Minibinder design against a Seleniivibrio NarL/FixJ family response regulator

The target was a DNA-binding NarL/FixJ family response regulator from Seleniivibrio, possibly just one domain of it.

Target sequence: MIIAVSCDRNFCKTVAGIFGEENTVSVGLLSSLNNRHNVEETDVAILDLAYLTPTDIRDINCGVAILSPTPKYEEALRLLKMGAKAYGNRWMHPDNLTQMVDAVRQGQIWLPPDIINKLITTLPADSTPLNLTQELSEREEEVVKLVALGKSNQEIADSLNITVRTVKAHLTSIFAKTGLRDRLALALHFK

Starting binder: DDLRDSELTLKRLRKLLKEFRDLIRDGSGGEKFKEALSEVGLSDFDMTREDAKDFMKDRFDQNPSGLLSDEQREEFEILIDVMVNYFFQYFPPQ

A model of the two together, with the target as the first chain:
């Protein structure tokens, strides 16, 4: 069953036209959906943000898809954290709406391509590794500072009152944590 | 030299993200996306979707590159779920 949550009769008719009137029910208010006792886990609720503010979607006993007239990345993340399975443009093509519903029925997350692209671009995999010194141990931070000053392993060992073997062990851990290729990359990154 | 495993994992992740972006942008390059997933170890068609998601999350957690904040990790896990769903949609088990 597809449950269209909207007071826009044309939107609800469009949903019923796509999925079949026998497979669709419409409710005008989110509170009407929250009060339904016959919602099955295999149902999909489609919430029309043009006419409601999504609250309490965690109480809905089915997959929830949310359609916004003005999709935004931060809104998508917030709604996914509240338990939504899908987020998309209220004006999306019926083929995309069908794909969204099919994914939600399978318990899968569905997002539009521009939101997915934003997710990809927020990850540092395509950029120079970030300075992650807060994930280094205090000793590792001391070692990396001395590397950035151009100190040799022996000079680092002397400065920290440890062995050269211990310095090498720290460097191995630092390279693993930072993803940097070699000592020169480390020195340039942290100088 | 044993630090190459971290660099190779990052290189493969960059390739995977590039091919996925190309796939969602214009629908082309699905075979390159499949190849990129295979290079990170997702080539076995007898995995369930949930096993594949767990494998991918574990594969990148075990590389101590330390690139992701806690917030970025949540975003990355969403992206993994989406990429695995695209893989099973375009290359279903036989």
């Amino acid at each position: 069953m597809i449950i269209a949550v909207s007071c826009d009769r044309n939107f609800c008719k469009t949903v019923a036209g796509i999925f079949g009137e026998e497979n669709t029910v419409s409710v005008g208010l989110l509170s009407s959906l929250n009060n339904r006792h016959n919602v099955e886990e295999t149902d999909v609720a489609i919430l029309d943000l043009a006419y409601l503010t999504p609250t309490d979607i965690r109480d809905i006993n089915c997959g929830v898809a949310i359609l916004s007239p003005t999709p935004k990345y931060e809104e998508a993340l917030r709604l996914l954290k509240m338990g939504a399975k899908a987020y998309g443009n209220r004006w999306m093509h019926p083929d995309n709406l069908t794909q969204m519903v099919d994914a939600v029925r399978q318990g899968q997350i569905w997002l539009p391509p521009d939101i997915i692209n934003k997710l990809i671009t927020t990850l540092p995999a395509d950029s120079t590794p970030l300075n992650l010194t807060q994930e280094l141990s205090e000793r590792e931070e001391e070692v990396v500072k001395l590397v950035a000053l151009g100190k040799s392993n022996q000079e680092i060992a002397d400065s920290l009152n440890i062995t050269v073997r211990t310095v090498k062990a720290h460097l191995t851990s630092i390279f693993a944590k930072t993803g940097l290729r070699d000592r020169l990359a480390l020195a340039l990154h942290f100088k | 030299d044993d630090l190459r495993d971290s660099e190779l994992t990052l290189k493969r992740l960059r390739k995977l993200l590039k091919e996925f972006r190309d796939l969602i942008r214009d629908g082309s390059g699905g075979e390159k996306f499949k190849e990129a997933l295979s290079e990170v170890g997702l080539s076995d068609f007898d995995m369930t979707r949930e096993d594949a998601k767990d494998f991918m999350k574990d594969r990148f957690d075990q590389n101590p590159s330390g690139l992701l904040s806690d917030e970025q990790r949540e975003e990355f896990e969403i992206l993994i779920d989406v990429m695995v769903n695209y893989f099973f949609q375009y290359f279903p088990p036989q």

All structures and binding effects here were inferred by computation, not observed in experiments.

1. With Arg14Lys + Asp81Glu in the binder, predicted binding matched that of the reference (the best design so far, here the start), which was kept. In helix 1, Arg14 had hydrogen-bonded to the backbone of target Ala125; in a shifted pose, lysine bonded to that of Ser127 instead. Either acid at helix 4 position 81 only grazed target Ile109.

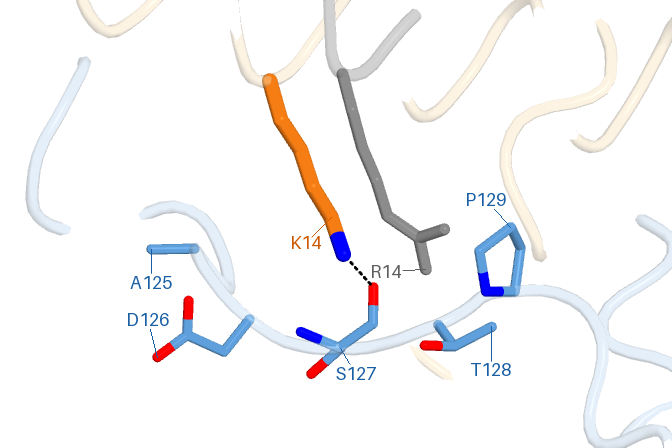
Arg14Lys near target Ala125, Asp126 and Ser127, with the old side chain gray, the new one orange and target residues blue. The close-ups each come from a single predicted structure, whose polar contacts are dashed; the text goes by what most predictions agree on, which may be fewer bonds.

2. Ser6Ala + Glu7Gln + Leu67Val + Ile78Leu underperformed in silico and was dropped. Binder Glu7 had formed a salt bridge with target Arg181, which neutral glutamine cannot do. Leu67 had rested against target Pro129 and Leu132, and Ile78 against Leu80. The variant had no reliable pose, so the cause stayed unclear.

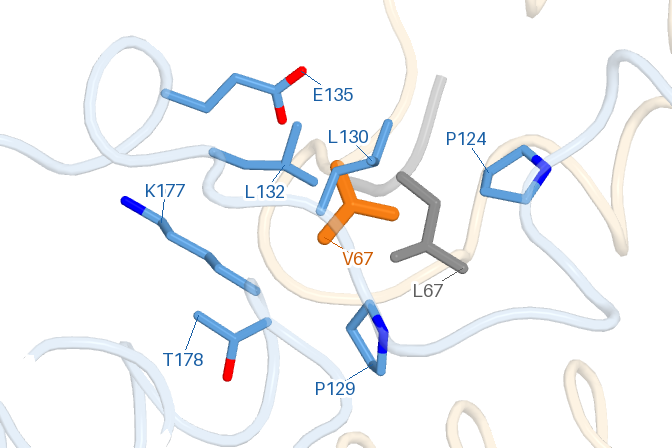
Leu67Val near target Pro129 and Leu132, with the variant overlaid on the earlier pose.

3. Glu7Tyr + Leu17Pro was predicted to bind far worse and was discarded. No convincing pose emerged. Tyrosine removed the charge that had paired with target Arg181, and although Leu17 had only brushed the target, proline there may have disrupted binder helix 1.

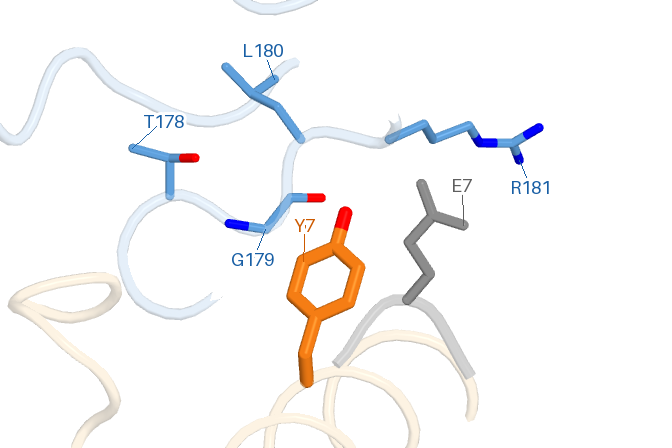
Glu7Tyr near target Arg181, with the variant overlaid on the earlier pose.

4. Leu17Lys + Pro64Leu left predicted binding about level, and the reference stood. The pose moved and binder Lys17 lay against target Ile120, plausibly using the hydrocarbon part of its side chain. Position 64, in helix 3, made no lasting contact either way.

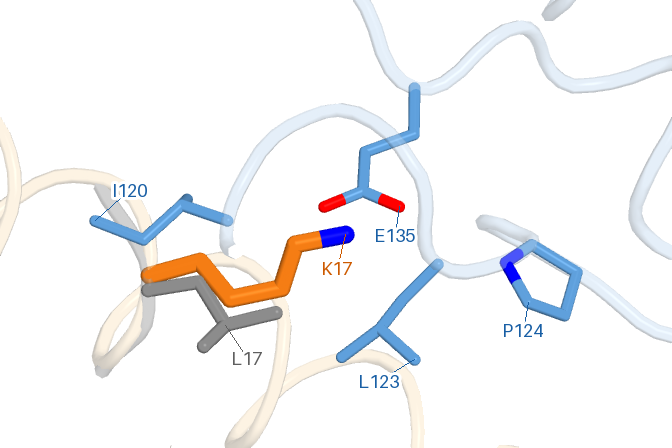
Leu17Lys near target Ile120 and Leu123, with the old binder overlaid on the new pose.

5. Predicted binding was far weaker for Leu17Tyr + Arg49Tyr + Pro64Val + Leu79Phe, which was rejected. Binder Leu79 had nestled against target Leu119 and Ile120, and Arg49 had hydrogen-bonded to target Gln106. The new aromatic rings may have crowded the interface, but without a dependable pose no single mutation could be blamed.

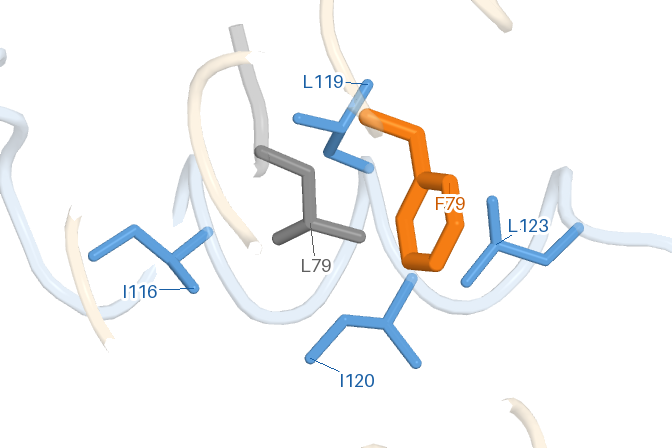
Leu79Phe beside target Ile116, Leu119, Ile120 and Leu123.

6. Ser6Asn + Glu75Ile outperformed the start in silico and became the reference. In helix 4, Glu75 had hydrogen-bonded to target Thr122 while lying against Leu77 and Leu119. Isoleucine packed against all of these plus Leu123. As the pose shifted, binder Gln72 and Leu79 also reached Leu123, while Arg49 lost its bond to target Gln106. Position 6 stayed off the interface, so removing a charge from greasy surroundings was the likelier explanation, though it was not tested alone.

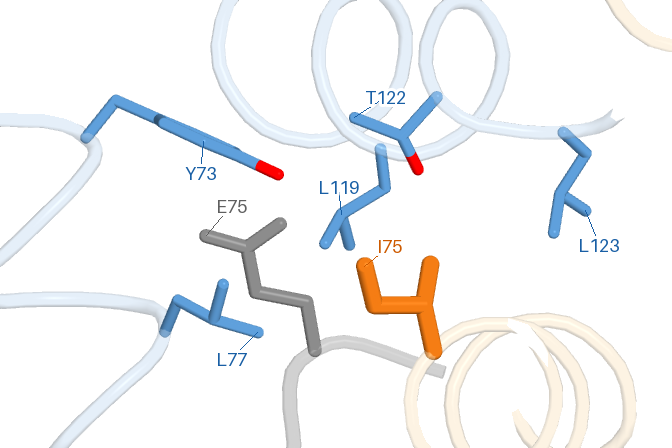
Glu75Ile among target Leu77, Leu119, Thr122 and Leu123.

7. Leu3Ile + Gln72Ile was predicted to bind worse and was not kept. Binder Gln72, in helix 4, had hydrogen-bonded to the backbone of target Thr122. Isoleucine touched Leu123 and Pro124 but could not make that bond, and binder Leu68 slipped off Pro124 as the pose changed. Position 3 lost only a marginal contact with target Leu184.

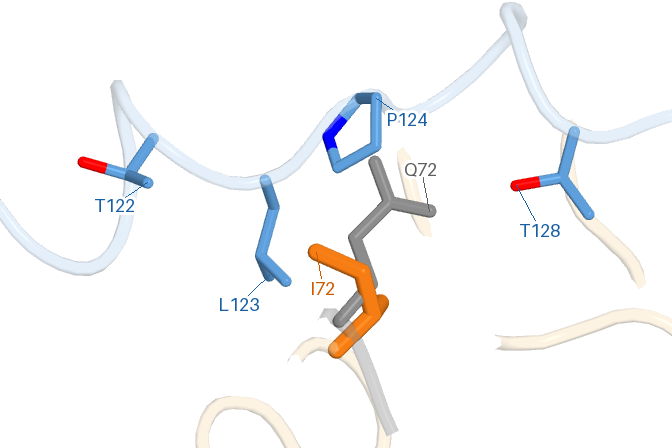
Gln72Ile beside target Thr122, Leu123 and Pro124.

8. Leu10Ile + Arg49Leu gave weaker predicted binding and was set aside. In helix 1, isoleucine lost the contact Leu10 had made with target Pro124. In helix 3, Leu49 still met target Gln108, though leucine may have suited that polar neighbour less than arginine. Either mutation could have been responsible.

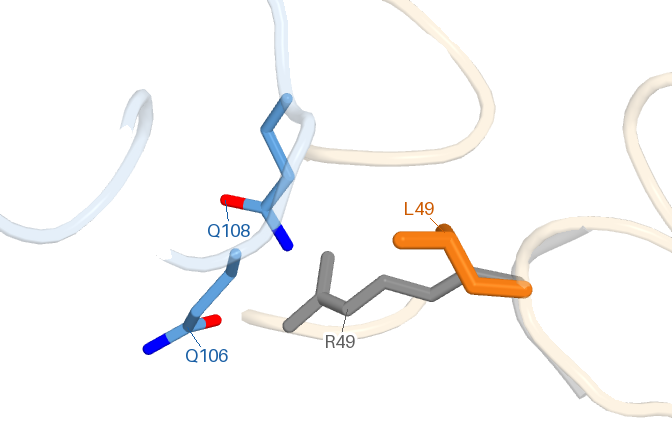
Arg49Leu near target Gln106 and Gln108, with the old binder overlaid on the new pose.

9. Arg14Met + Phe20Tyr underperformed in silico, leaving the reference in place. Phe20, in binder helix 1, had packed against target Ile116 and Ile120, whereas tyrosine only skimmed Ile116, perhaps because its hydroxyl was unwelcome on that nonpolar patch. In the shifted pose, position 14 moved from target Ala125 to Leu123, which binder Leu17 and Leu79 no longer reached.

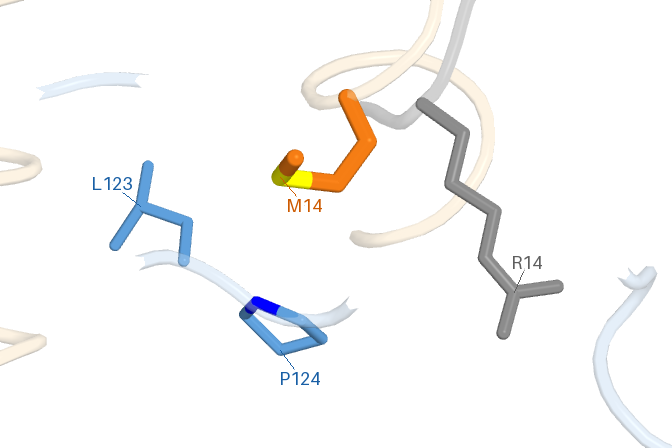
Arg14Met near target Leu123 and Pro124, with the old binder overlaid on the new pose.

10. Leu3Arg + Ile24Val + Leu67Phe + Val84Ile was predicted to bind better and took over as the reference. The contacts did not explain why. Binder Val24 covered target Pro113 and Ile116 as isoleucine had, position 67 still only grazed target Pro124, and Arg3 and Ile84 had no steady partners. Binder Glu71 even lost a salt bridge to target Lys81.

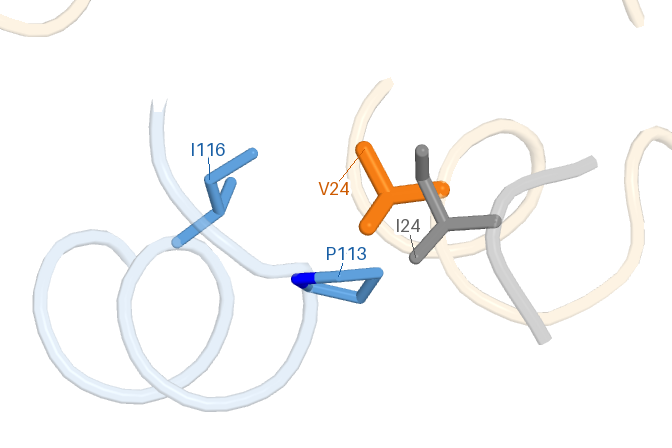
Ile24Val against target Pro113 and Ile116.

11. Predicted binding was stronger with Gly66Pro + Asp81Ser, the next reference. Binder Asp81 had simply leaned on target Ile109; serine kept that contact and hydrogen-bonded to Gln108 and the Ile109 backbone. A small, neutral hydroxyl probably fitted this target loop better than a carboxylate. The pose shifted, bringing binder Ile78 onto target Ile109 and Val82 onto Leu111, while Ile75 left Leu77 and Leu10 left Pro124. Pro66 made no steady contact but may have contributed by stiffening the binder.

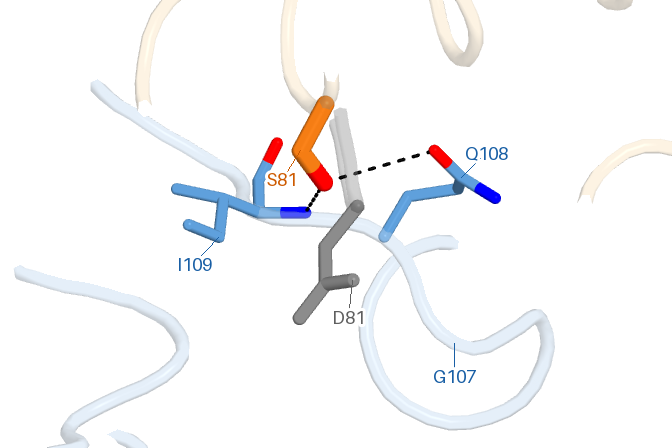
Asp81Ser beside target Gly107, Gln108 and Ile109.

12. Leu68Tyr + Gln72Glu performed on a par with the reference in silico and was not adopted. Tyrosine, in a binder loop, kept leucine's contact with target Pro124 and added Leu123. Glu72 lay against the same residues but lost the hydrogen bond to the Thr122 backbone. Binder Glu71 regained its salt bridge to target Lys81, possibly compensating.

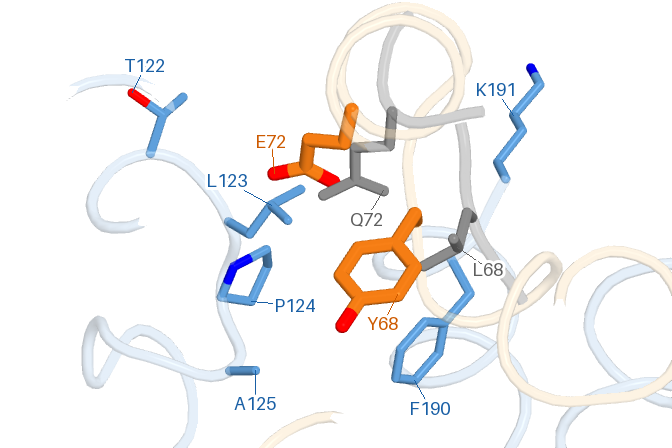
Gln72Glu + Leu68Tyr near target Thr122, Leu123 and Pro124.

13. Arg21Gly + Gln72Glu was predicted to bind worse and was dropped. Arg21, in binder helix 1, had lain across target Ile120 and formed a salt bridge with Asp126. Glycine gave up the bridge and most of that packing, and may have loosened the helix. Glu72 only brushed target Pro124, and binder Leu17, Leu68 and Ile75 also lost contacts.

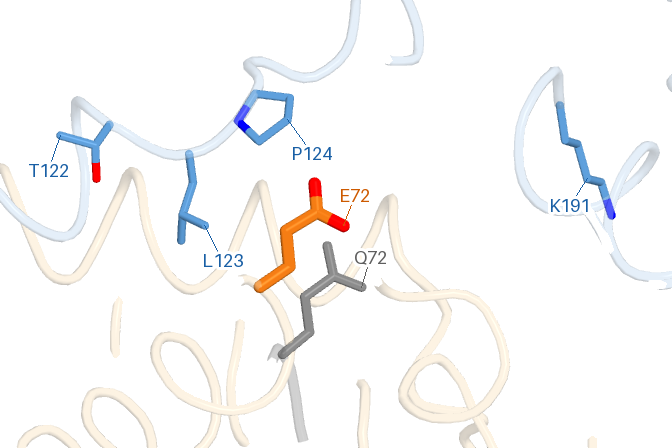
Gln72Glu near target Thr122, Leu123 and Pro124.

14. For Arg59Lys + Gln72Glu, predicted binding was essentially unchanged, so the reference stayed. Position 59, in helix 3, remained off the interface. In a shifted pose, binder Glu72 again traded the Thr122 bond for packing on target Leu123 and Pro124. That bond therefore looked dispensable, pointing to glycine as the likelier problem in step 13.

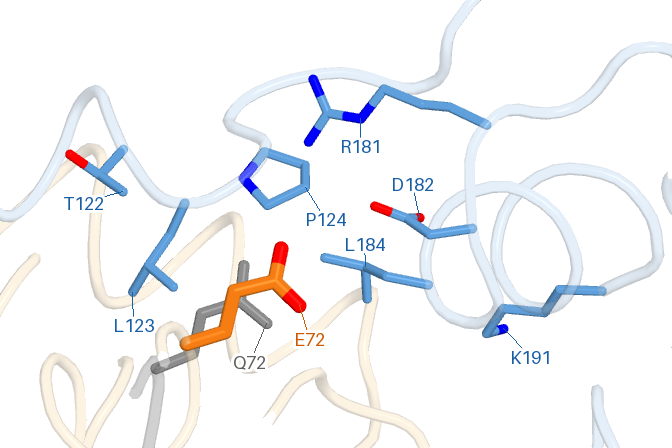
Gln72Glu with target Thr122, Leu123 and Pro124.

15. Glu7Gln + Val82Ala + Asn85Met + Tyr86Leu underperformed by a wide margin in silico and was rejected. In helix 4, Val82 had packed against target Ile109, Leu111 and Ile116; alanine reached only Ile109. Leu86 left target Ile116 for Gln108, and Met85 lost asparagine's snug fit against Ala103 and Gln108. Position 7 had no steady contact before or after. The binder docked differently, probably because this end of helix 4 had lost its hydrophobic anchoring.

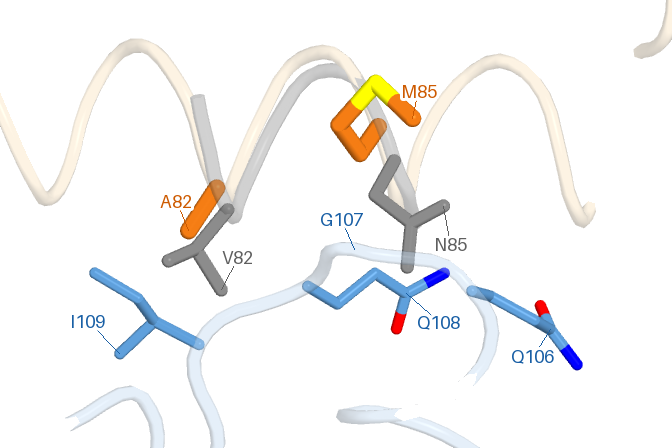
Asn85Met + Val82Ala near target Gln106, Gly107, Gln108 and Ile109, with the old binder overlaid on the new pose.

16. Arg14Lys + Lys53Gln was predicted to bind about as well as the reference, which was retained. Binder Arg14 had only glancing contacts to lose by now. In helix 3, Lys53 had hydrogen-bonded to the backbone of target Gly107; with the pose shifted, glutamine bonded to Gln108 instead, apparently a fair exchange.

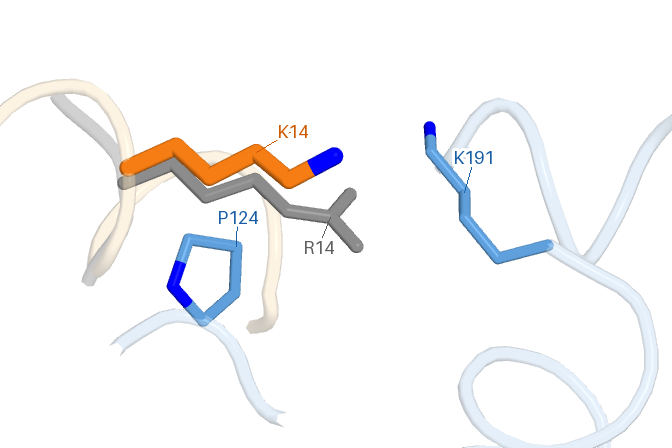
Arg14Lys near target Pro124, with the old binder overlaid on the new pose.

17. Lys11Arg + Arg21Ala made no real difference to predicted binding and was not carried forward. Binder Ala21 lost the salt bridge to target Asp126, but Arg11 gained one to target Glu141, and binder Glu71 paired with target Lys81. These may have offset the loss, or alanine may have preserved helix 1 better than glycine had.

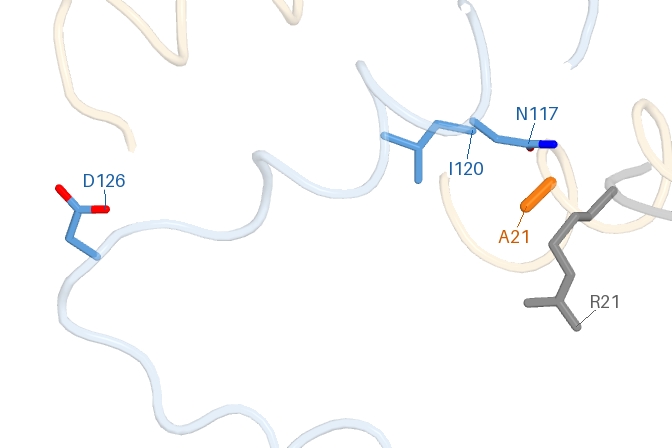
Arg21Ala near target Asn117, Ile120 and Asp126.

18. Leu10Lys + Gln72Thr was predicted to bind worse and was discarded. Binder Lys10 met target Thr128, where leucine had skimmed Pro124. The shorter Thr72 lost the bond to target Thr122 and most of its packing on Leu123. In the shifted pose, binder Arg21 parted from target Asp126 and Leu68 from Pro124, losses that new contacts with target Pro129 apparently did not repay.

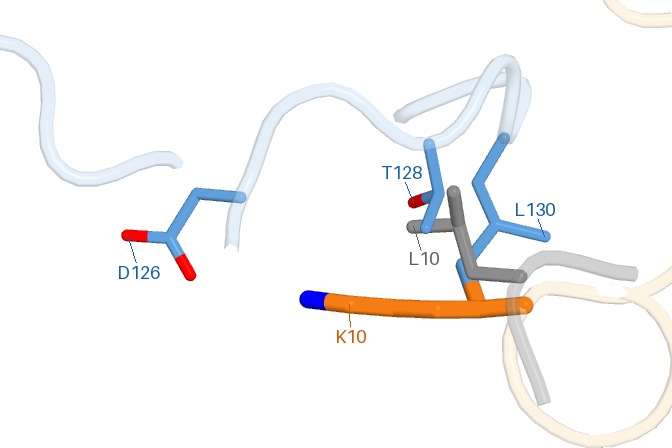
Leu10Lys near target Asp126, Thr128 and Leu130, with the old binder overlaid on the new pose.

The best design was the step 11 reference, combining the mutations of steps 6, 10 and 11. It was predicted to bind far better than the start, with a confidently modelled interface.

Final binder: DDRRDNELTLKRLRKLLKEFRDLVRDGSGGEKFKEALSEVGLSDFDMTREDAKDFMKDRFDQNPSPFLSDEQREIFEILISVMINYFFQYFPPQ

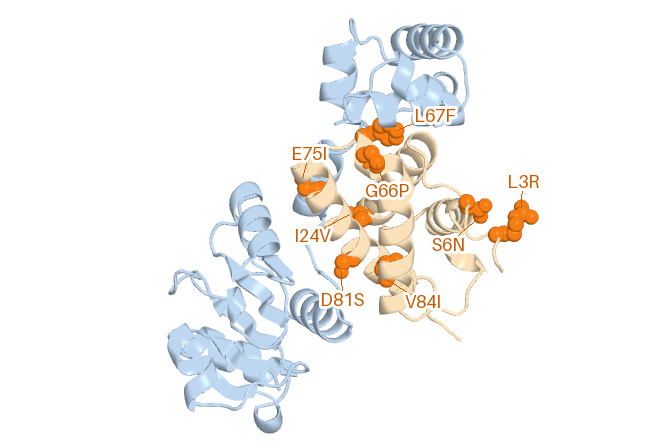
The final complex, with the target pale blue, the binder pale orange and side chains that differ from the start as orange spheres.

The predictions favored hydrophobic coverage of target Ile109, Leu111, Pro113, Ile116, Leu119, Ile120 and Leu123. Binder helix 4 supplied most of it through Ile75, Phe76, Ile78, Leu79, Val82 and Tyr86, helped by Leu17, Phe20 and Val24 in helix 1 and by Leu68 on target Pro124.

Around that core, they favored a small hydrogen-bonding residue at binder position 81, facing target Gln108 and Ile109, and polar side chains at 49, 53 and 85 along the same loop. Position 72 did best with glutamine or the similarly shaped glutamate beside target Leu123. Salt bridges joined binder Arg21 to target Asp126 and binder Glu74 to target Lys81, though the former looked replaceable.

The substitutions to avoid, all judged in combination with others, were acids at binder positions 75 and 81, proline or glycine within helix 1, tyrosine at 20, phenylalanine at 79, isoleucine or threonine at 72, and smaller side chains at 82 and 86.